A tryptophan on one of the target's helices offered a broad aromatic surface in a site otherwise rich in charged side chains and loops. The target was an AAA+ ATPase domain-containing protein from Actinomycetota, possibly a single domain of it, and the binder was an antibody Fv. All structures and outcomes here came from prediction, and no affinity was measured.

Target sequence: MAIVSATGLGLRTRRGWVFRDVTLAVEPGELLALTGPAGSGRSSLLLALAGHFRTTTGGHELTGRAGIGYVPGLNEPERGLTAAEHVRERLLLLGQRPRGRGVFANRATELLADLPLDEATLGRDLTPYQRQRLMLRLAELPHGAGEPALIVADDVDAGLDTAERAWLWRSLEDLAEQGRAVVVTCREPAGKATEYPMENR

Starting Fv: VH: EVQLQESGPSLVKPSQTLSLTCSVTGDSFDFDYVSWIRKFPGNKLEYMGYINYGGSTKYHPSLKSRISITRDTSKNQYYLQLNSVTTEDTATYYCASRGRRVWGAGTTVTVSS VL: DIVLTQSPATLSVTPGDSVSLSCRASQSVFSKLHWYQQKSHESPRLLIKYAKFRVSGIPSRFSGSGSGTDFTLSINSVETEDFGMYFCQQGYLAPLTFGGGTKLEIK

Co-folded model of the target and the binder:
């Protein structure tokens, strides 16, 4: 059963269609890459699938909760907070209150242990790769009854070198292999990603 | 593919320093972490610590005062040093890739007078 | 530390039997639970990651289920090559911990 689906989905503004006639479904374990030229509505579709706003036409269904990773202009690291501070803040927002301050600090350190960054690195000092990895980690954290069923992230391959690109796609595949639907925008999909090319409409 | 192989002494006397080497071969090891894990007689596994791609380390709190994990990226080798060993450090020691989830073959170290 | 309790400690079975191995966590680890196999004189081999996702190359007779605190590794129709030790491992909270293991042996 699909985690997220769209049937003839469209978004129209006064300036015209942002996207239209989108039909897709993403199953558990699938990684979908939205591609297309600048202005083709990739970021808007990504956010619509995550349930961030209502659309104009068609149908949208999402089973479970979405986690939103890096989205330029909408969901970015705070420039003056360390990576560890981002994690602590997210845990508080998600209502996870570990007992004792040592346990809370240990949680942030462990959640960052597999990431290629120092936990003291400030948001303004994160490389594009580190930023994507941090924001994906924050997006996957559980809230209430469980982990997000859908993870979305924008512009995931921008500014990455060859090795970073390979590790990014592997990390996205690992998220999907946890039984999630993963939808990203990118310039050139890799790995096991299924491509959905968007066109100007 | 990536392969990991541990090497070092099989016998170490109490109070000495245990030094092991993990040699990594195969594909590029960029952005991977090397972890050290040991298996005690009785099949108990203990995660000892790791070194990340940038050279930062994290250690199990119980070992923090006597463990050191280092590397030589030009040789693709990773090193474990455990100071002031006792017979309770007798175990099979493994290095492992966290990113690829591959383990070395392991090397058994006995601490005995 | 998150304690992982595996049961039973030993399972004696005949090839062709189906078995289930249990791993219980002292607190929720969500889906961050992995299963390893270790045969005599071999290194541990990852079978199942994130509770239920079989690693490429692992036979389909292996499957995993559960979330939170209660997890199960199932082997449908045990083959002679399956005998050995099975460990669960949580990757949710430092220090990372392993279960005590279940020995699968021939009856």
């Amino acid at each position: 059963m699909a985690i997220v689906s769209a049937t003839g989905l469209g978004l129209r503004t006064r300036r015209g269609w942002v996207f239209r006639d989108v039909t897709l479904a993403v199953e558990p374990g699938e990684l979908l890459a939205l591609t297309g030229p600048a202005g083709s509505g990739r970021s808007s579709l990504l956010l619509a699938l995550a349930g961030h706003f209502r659309t104009t036409t068609g149908g949208h269904e999402l089973t479970g909760r979405a986690g939103i990773g890096y989205v330029p202009g909408l969901n970015e690291p705070e420039r003056g907070l360390t990576a560890a501070e981002h994690v602590r803040e997210r845990l508080l927002l998600l209502g996870q209150r570990p007992r004792g301050r040592g346990v809370f600090a240990n949680r942030a350190t462990e959640l960052l242990a597999d990431l290629p960054l120092d936990e003291a690195t400030l948001g303004r000092d994160l490389t594009p790769y580190q930023r994507q990895r941090l924001m994906l980690r924050l997006a996957e954290l559980p809230h209430g009854a469980g982990e997000p069923a859908l993870i979305v992230a924008d512009d995931v391959d921008a500014g990455l070198d060859t090795a970073e690109r390979a590790w990014l796609w592997r990390s996205l595949e690992d998220l999907a292999e946890q039984g999630r639907a993963v939808v990203v925008t990118c310039r050139e999909p890799a790995g096991k990603a299924t491509e959905y090319p968007m066109e100007n409409r | 593919e990536v392969q990991l192989q541990e090497s070092g002494p099989s016998l170490v006397k109490p109070s000495q320093t245990l030094s092991l080497t993990c040699s990594v071969t195969g594909d590029s090891f960029d952005f991977d972490y090397v972890s050290w894990i040991r298996k005690f007689p009785g099949n108990k596994l203990e995660y000892m610590g790791y070194i990340n791609y940038g050279g930062s380390t994290k250690y199990h709190p119980s070992l923090k005062s006597r463990i050191s994990i280092t590397r030589d990226t030009s040789k693709n080798q990773y090193y474990l040093q455990l100071n002031s060993v006792t017979t309770e450090d007798t175990a099979t020691y493994y290095c492992a890739s966290r990113g690829r989830r591959v383990w070395g073959a392991g090397t058994t170290v006995t601490v005995s007078s | 530390d998150i304690v992982l309790t595996q049961s039973p400690a030993t399972l004696s079975v005949t090839p062709g039997d189906s078995v289930s191995l249990s791993c219980r966590a002292s607190q929720s680890v969500f889906s961050k639970l992995h299963w390893y196999q270790q045969k005599s004189h071999e290194s541990p081999r990852l079978l199942i990651k994130y509770a239920k996702f079989r690693v490429s190359g692992i036979p389909s007779r292996f499957s995993g289920s559960g979330s939170g605190t209660d997890f199960t590794l199932s082997i449908n129709s045990v083959e002679t090559e399956d005998f050995g030790m099975y460990f669960c491992q949580q990757g949710y909270l430092a220090p990372l911990t392993f279960g005590g293991g279940t020995k699968l042996e021939i009856k």

Residues are numbered sequentially along each chain, without an antibody numbering scheme. Binder residues carry the label VH or VL, and unlabelled residues belong to the target. In the starting model, VH lay against that tryptophan, Trp167, and the stretch from Ala113 to Pro116. VL reached Arg107, Glu110, the loop around Glu147 and the helix end at Glu177 and Gln178. Each round was compared with the parent sequence, the best design up to that point.

## Round 1: VL F30Y + Y50K + F53T

These mutations changed three aromatics: VL Phe30, which rested on Pro142 and Glu147, VL Tyr50 on Gln178, and VL Phe53 on Glu177 to Gly179. They were predicted to weaken affinity, and the parent stayed. No reliable pose emerged. Removing two rings from CDR-L2 may have cost packing at the helix end, though the mutations were not separated.

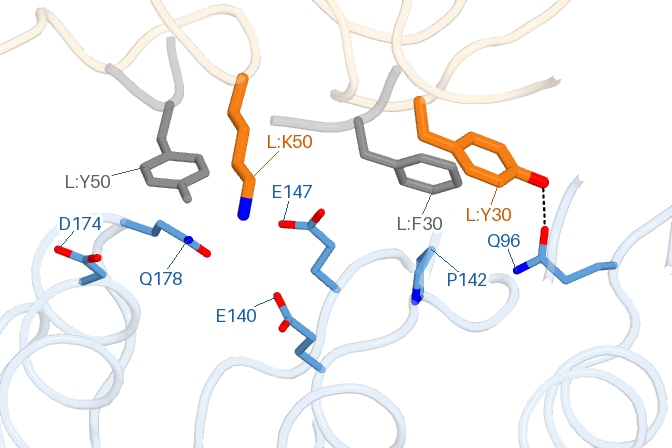
VL F30Y + Y50K near Pro142, Glu147 and Gln178, with old side chains gray, new ones orange and target residues blue. The close-ups each come from a single predicted structure, whose polar contacts are dashed; the text counts only contacts that most of the models share.

## Round 2: VH R98T + VL Y50N

VH Arg98 had formed a salt bridge with Asp114, while VL Tyr50 leaned on Gln178. With both replaced, predicted binding weakened. The complex could not be modelled with confidence. Threonine lacks arginine's charge and asparagine lacks tyrosine's broad face, so either loss could have mattered.

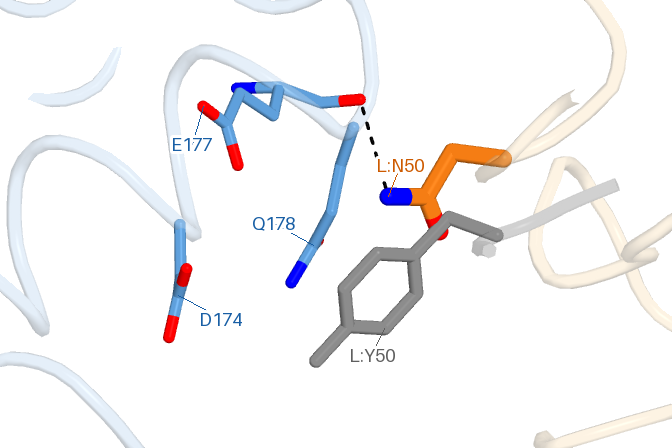
VL Y50N beside Asp174, Glu177 and Gln178.

## Round 3: VH D32E + K58D

VH Asp32 lay against Trp167, and VH Lys58 only grazed Thr109. The computed consequence for complex formation was a loss. Without a dependable pose the cause remained open, although the longer glutamate might have fitted poorly beside the tryptophan.

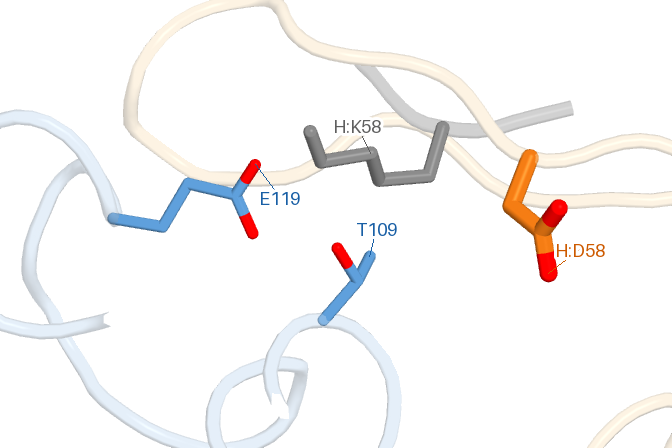
VH K58D near Thr109 and Glu119.

## Round 4: VH G99R + VL S31F + A94G

VH Gly99 had no lasting contact, VL Ser31 hydrogen-bonded to Glu147, and VL Ala94 sat against Glu110. In this variant the modelled hold on the target was weaker, and its placement was uncertain. The mutations added bulk to CDR-H3 and removed both a hydroxyl and a packing methyl, any of which could have been responsible.

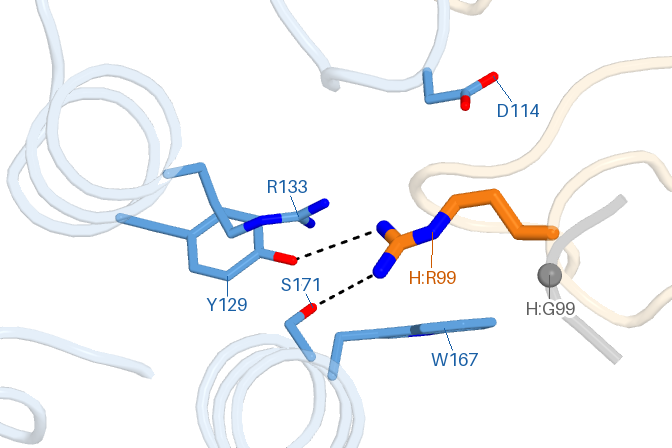
VH G99R amid Asp114, Tyr129, Arg133 and Trp167.

## Round 5: VH D30I + D32N

Of these two aspartates, VH Asp30 made no consistent contact and VH Asp32 touched Trp167. Replacing them lowered predicted affinity and left no trustworthy pose. This was the second setback involving a conservative change at VH 32, suggesting a preference for aspartate, though neither change was tested alone.

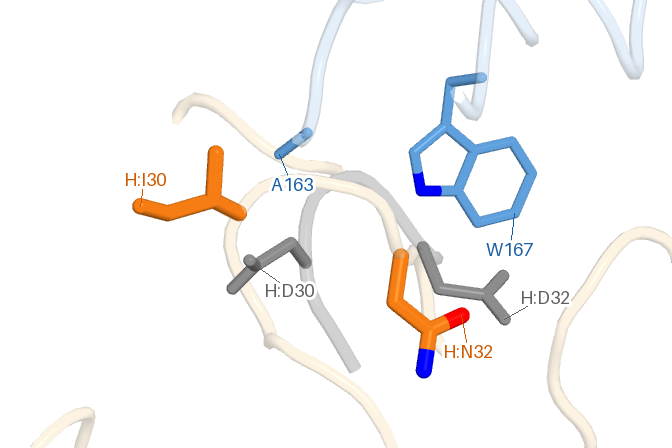
VH D30I + D32N near Ala163 and Trp167, with the variant laid onto the parent's pose.

## Round 6: VH R100H + VL K49R

VH Arg100 packed against Trp167, and the framework residue VL Lys49 paired with Glu177. With these mutations, predicted binding held roughly steady, and the parent was kept. VL Arg49 preserved the salt bridge, but VH His100 found no stable partner. As the pose shifted, VH Phe31 left Ala163, Glu164 and Trp167, while VH Arg98 and VH Arg101 gained salt bridges to Asp174 and Glu177. The new ion pairs may have offset the lost packing.

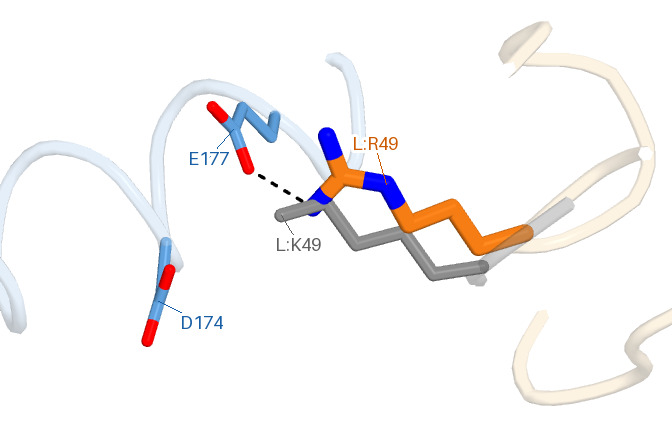
VL K49R beside Asp174 and Glu177.

## Round 7: VH Y33L + VL K32E

VH Tyr33 covered Ala113 and Asp114 and hydrogen-bonded to the Leu115 backbone. VL Lys32 bridged to Glu140 and Glu147 but lay near the like charge of Arg180. The computed effect on complex formation was a large gain, and the variant became the parent sequence.

VH Leu33 kept the packing without the hydrogen bond. In a shifted pose, VL Glu32 paired with Arg107, VH Arg98 and VH Tyr50 engaged Glu110, and VL Phe30 reached Gln96. VH Phe31 left Ala163 and Glu164, and VH Asp32 left Trp167. The smaller leucine may have seated more easily, or the charge reversal may have helped by escaping Arg180.

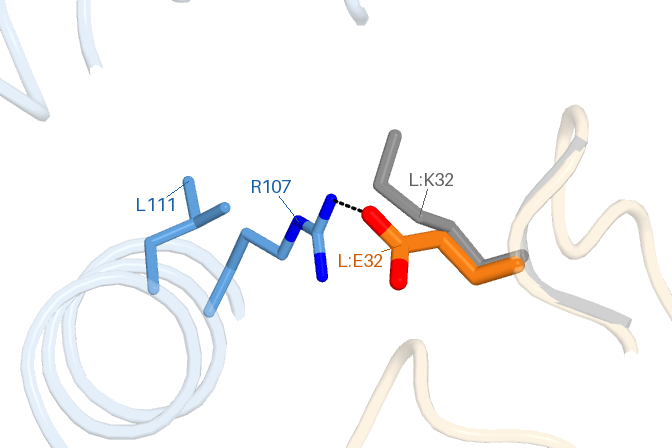
VL K32E with Arg107 and Leu111, the old binder laid onto the new pose.

## Round 8: VH D30I + Y53N + VL Q27M

In the new parent, VH Asp30 touched Trp167, VH Tyr53 rested on Pro116, and VL Gln27 had no regular partner. The modelled hold was essentially unchanged, so the mutations were not adopted. VH Asn53 still met Pro116, while VH Ile30 and VL Met27 made no lasting contact. A ring at VH 53 seemed dispensable in this pose.

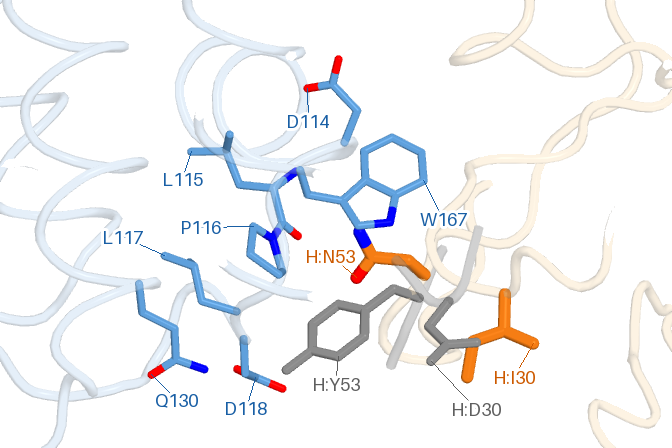
VH Y53N + D30I with Pro116, Gln130 and Trp167.

## Round 9: VL F53W + L93P

VL Phe53 lay over Gln178 and Gly179, and VL Leu93 against Val103, Asn106 and Arg107. The substitutions sharply reduced predicted affinity, and no convincing pose remained. Tryptophan may have been too bulky for the helix end, or proline may have distorted CDR-L3.

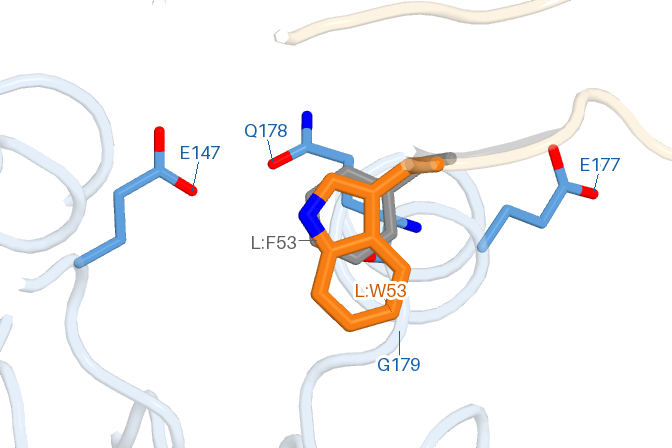
VL F53W near Glu177, Gln178 and Gly179, with the variant laid onto the parent's pose.

## Round 10: VH F31I + VL F53H

VH Phe31 contacted Pro116 and Trp167, and VL Phe53 again started on Gln178 and Gly179. With both changed, predicted binding stayed about level, and the parent stood. VH Ile31 lost steady contact. VL His53 packed on Gln178 and hydrogen-bonded to its backbone and to Glu147, so a small polar ring may have made up for the lost phenylalanine contacts.

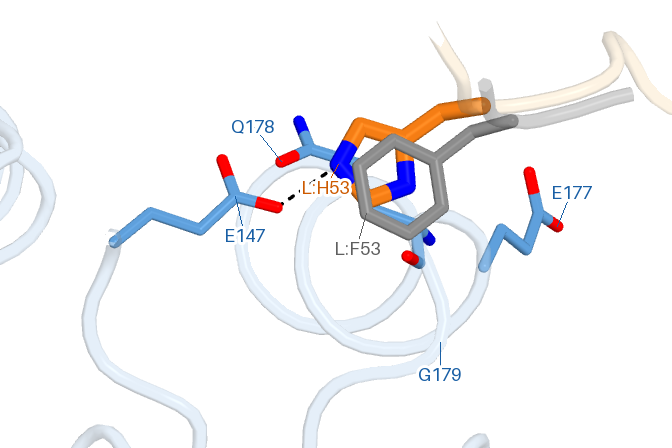
VL F53H with Glu147, Gln178 and Gly179.

## Round 11: VH G54P + VL F30Y + E32K

VH Gly54 had no persistent contact, VL Phe30 touched Gln96, and VL Glu32 paired with Arg107. The computed result was a gain in complex formation, and all three mutations entered the parent sequence.

The pose moved again. VH Pro54 packed on Leu117 and Asp118, and VL Tyr30 on Pro142 and Glu147. The restored VL Lys32 bound Glu147 and Gln178, despite nearby Arg180. VH Phe31 regained Ala163 and Glu164, and VH Asp32 regained Trp167, while VH Arg98 released Glu110. Added packing plausibly contributed. Since lysine was back, the glutamate of round 7 was evidently not required, and VH Leu33 alone survived from that round.

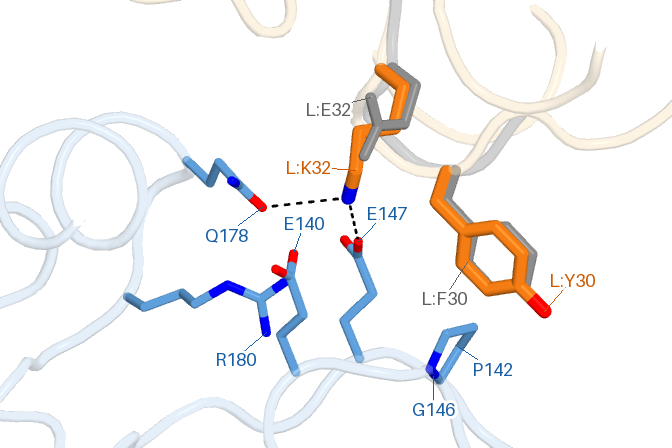
VL E32K + F30Y with Pro142, Glu147, Gln178 and Arg180, the old binder laid onto the new pose.

## Round 12: VH K58S + VL L93A

VH Lys58 just brushed Asn106, as VL Leu93 did Arg107. In this variant the modelled hold was stronger, and both mutations were carried forward. VH Ser58 had no steady partner, and VL Ala93 only skimmed Arg107 and Glu110. These contacts did not explain the gain, though trimming long, little-used side chains may have eased the fit.

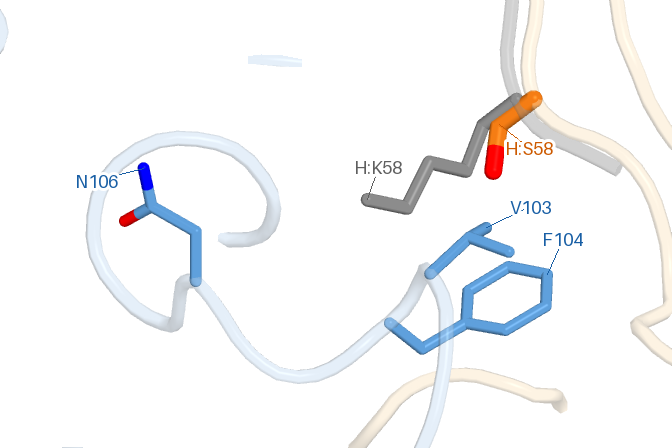
VH K58S near Val103, Phe104 and Asn106.

## Round 13: VH S28R + Y50S

VH Ser28 was at the fringe of Trp167, and VH Tyr50 packed on Ala113. The pair weakened predicted affinity and was dropped. VH Arg28 remained peripheral, VH Ser50 made no stable contact, and VH Leu33 also lost Ala113. Uncovering that alanine seemed the likelier cause, even though VL Lys32 gained a bridge to Glu140.

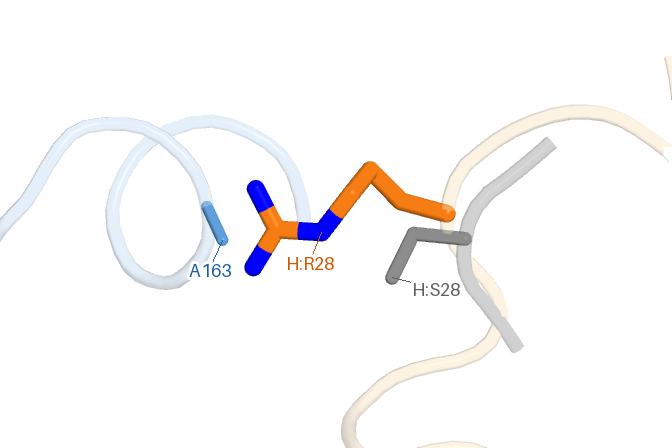
VH S28R near Ala163.

## Round 14: VH D30S + Y50D + VL Y30M

VH Asp30 hydrogen-bonded through its backbone to Trp167, and VH Tyr50 covered Ala113. VL Tyr30 lay along Pro142, Ala145 and Glu147 and bonded to the Gly144 backbone. With these replaced, predicted binding fell steeply.

VH Ser30 scarcely reached Trp167, and VL Met30 kept only Pro142 and Glu147. VH Asp50 lost Ala113, as did VH Leu33 and VH Asn52, and VL Ser31 lost its bond to Glu147. The echo of round 13 suggested that VH Tyr50 supported its neighbours around Ala113.

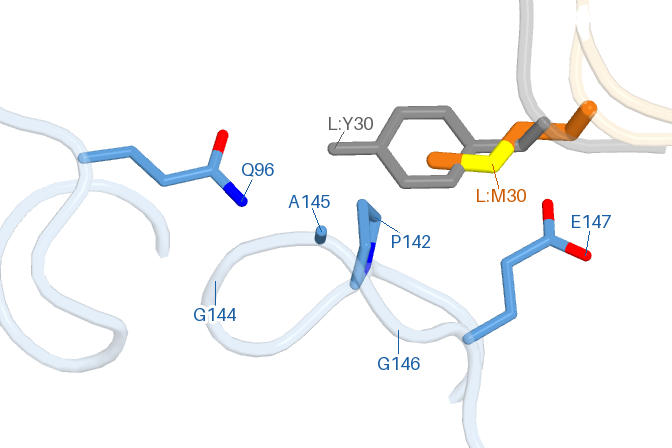
VL Y30M beside Pro142, Gly144, Ala145 and Glu147.

## Round 15: VH S58D + VL Y30N + P95R

VH Ser58 had no fixed contact, VL Tyr30 lined the loop from Pro142 to Glu147, and VL Pro95 rested on Phe104. The computed effect on complex formation was negligible, and the parent remained. VH Asp58 and VL Arg95 found no steady partners. VL Asn30 hydrogen-bonded to Glu147 while VL Ser31 lost that bond, and the VL Ala94 backbone gained one to Glu110. Polar contacts apparently compensated for reduced packing.

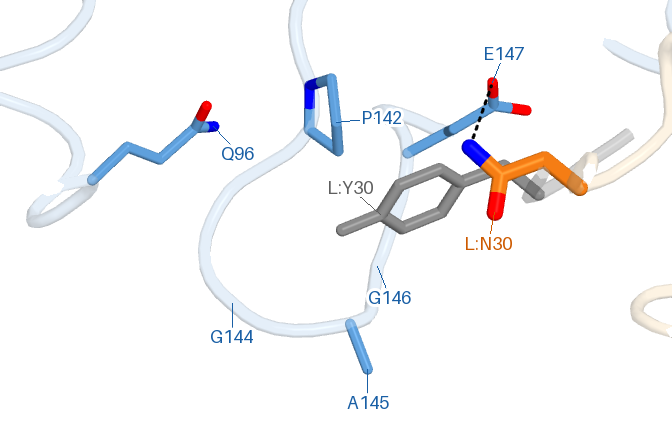
VL Y30N beside Pro142, Gly144 and Glu147.

## Round 16: VL Y50S + Y92N

VL Tyr50 hydrogen-bonded to Asp174 and packed on it and Gln178. VL Tyr92 lay against Arg107, bonding to it through the backbone. In this variant the modelled hold was far weaker. VL Asn92 still engaged Arg107, but VL Ser50 lost its contacts, and the pose shifted, pulling VL Tyr30 off Pro142 and Gly144. Together with rounds 1 and 2, this pointed to VL Tyr50 as a probable anchor.

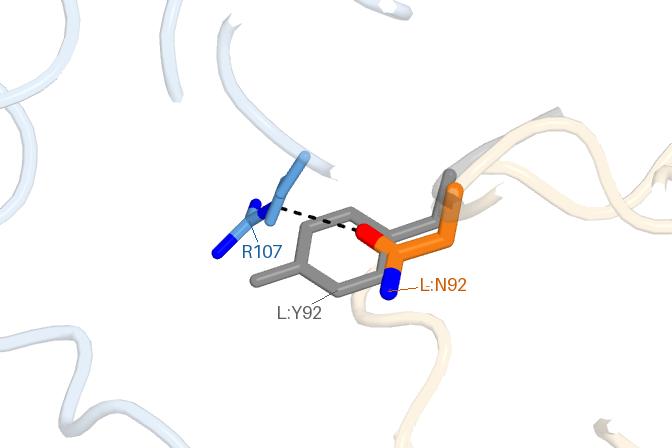
VL Y92N with Arg107, the old binder laid onto the new pose.

## Round 17: VH S28G + VL Y30T + K49T

VH Ser28 grazed Trp167, VL Tyr30 lay along the Glu147 loop, and VL Lys49 paired with Glu177. These mutations greatly weakened predicted affinity and were not kept. VH Gly28 stayed marginal, the threonines hardly reached Glu147 and Glu177, and VL Lys32 lost Glu147 and Gln178. VH Arg101 picked up Glu177, apparently without making up the deficit. Since arginine at VL 49 and asparagine at VL 30 had been tolerated, lost charge and hydrogen bonding were plausible causes.

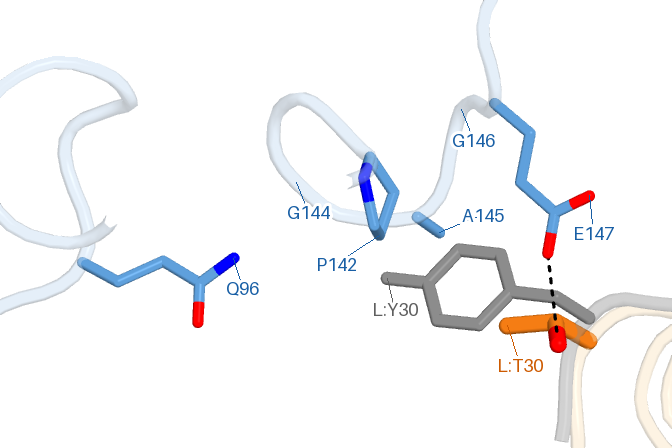
VL Y30T beside Pro142, Gly144 and Glu147.

## The resulting design

The best design was that of round 12, carrying VH Y33L + G54P + K58S and VL F30Y + L93A. Its interface was modelled with confidence, and it was predicted to bind far better than the starting Fv.

Final Fv: VH: EVQLQESGPSLVKPSQTLSLTCSVTGDSFDFDLVSWIRKFPGNKLEYMGYINYPGSTSYHPSLKSRISITRDTSKNQYYLQLNSVTTEDTATYYCASRGRRVWGAGTTVTVSS VL: DIVLTQSPATLSVTPGDSVSLSCRASQSVYSKLHWYQQKSHESPRLLIKYAKFRVSGIPSRFSGSGSGTDFTLSINSVETEDFGMYFCQQGYAAPLTFGGGTKLEIK

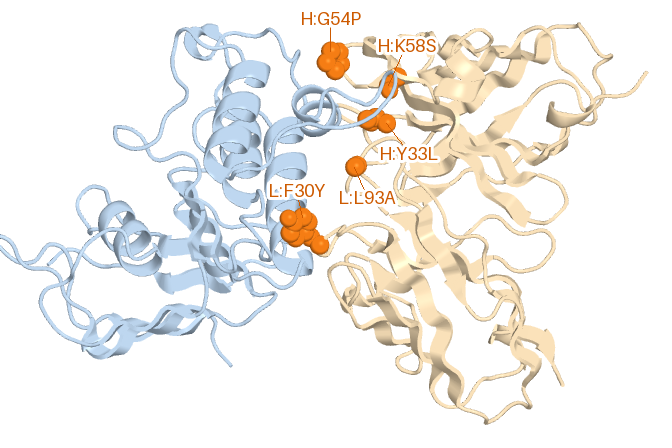
The final complex, with the target pale blue, the binder pale orange and side chains that differ from the start as orange spheres.

On VH, the predictions favored leucine at 33 and tyrosine at 50 over Ala113, with proline at 54 against Leu117 and Asp118. Trp167 was covered by VH Phe31, Asp32 and Arg100, although the phenylalanine and arginine could each be exchanged alongside other mutations. Short side chains suited the peripheral positions VH 58 and VL 93.

On VL, they favored tyrosine at 50 against Asp174 and Gln178, and a positive charge at 49 for Glu177. The Glu147 loop suited VL Ser31, VL Lys32 in the final pose, and tyrosine or perhaps asparagine at VL 30.

The predictions argued against shrinking either Tyr50, altering VH Asp32, stripping polar partners from Glu147 and Glu177, or combining tryptophan at VL 53 with proline at VL 93. Because every round changed several residues, each preference remained an inference from combinations.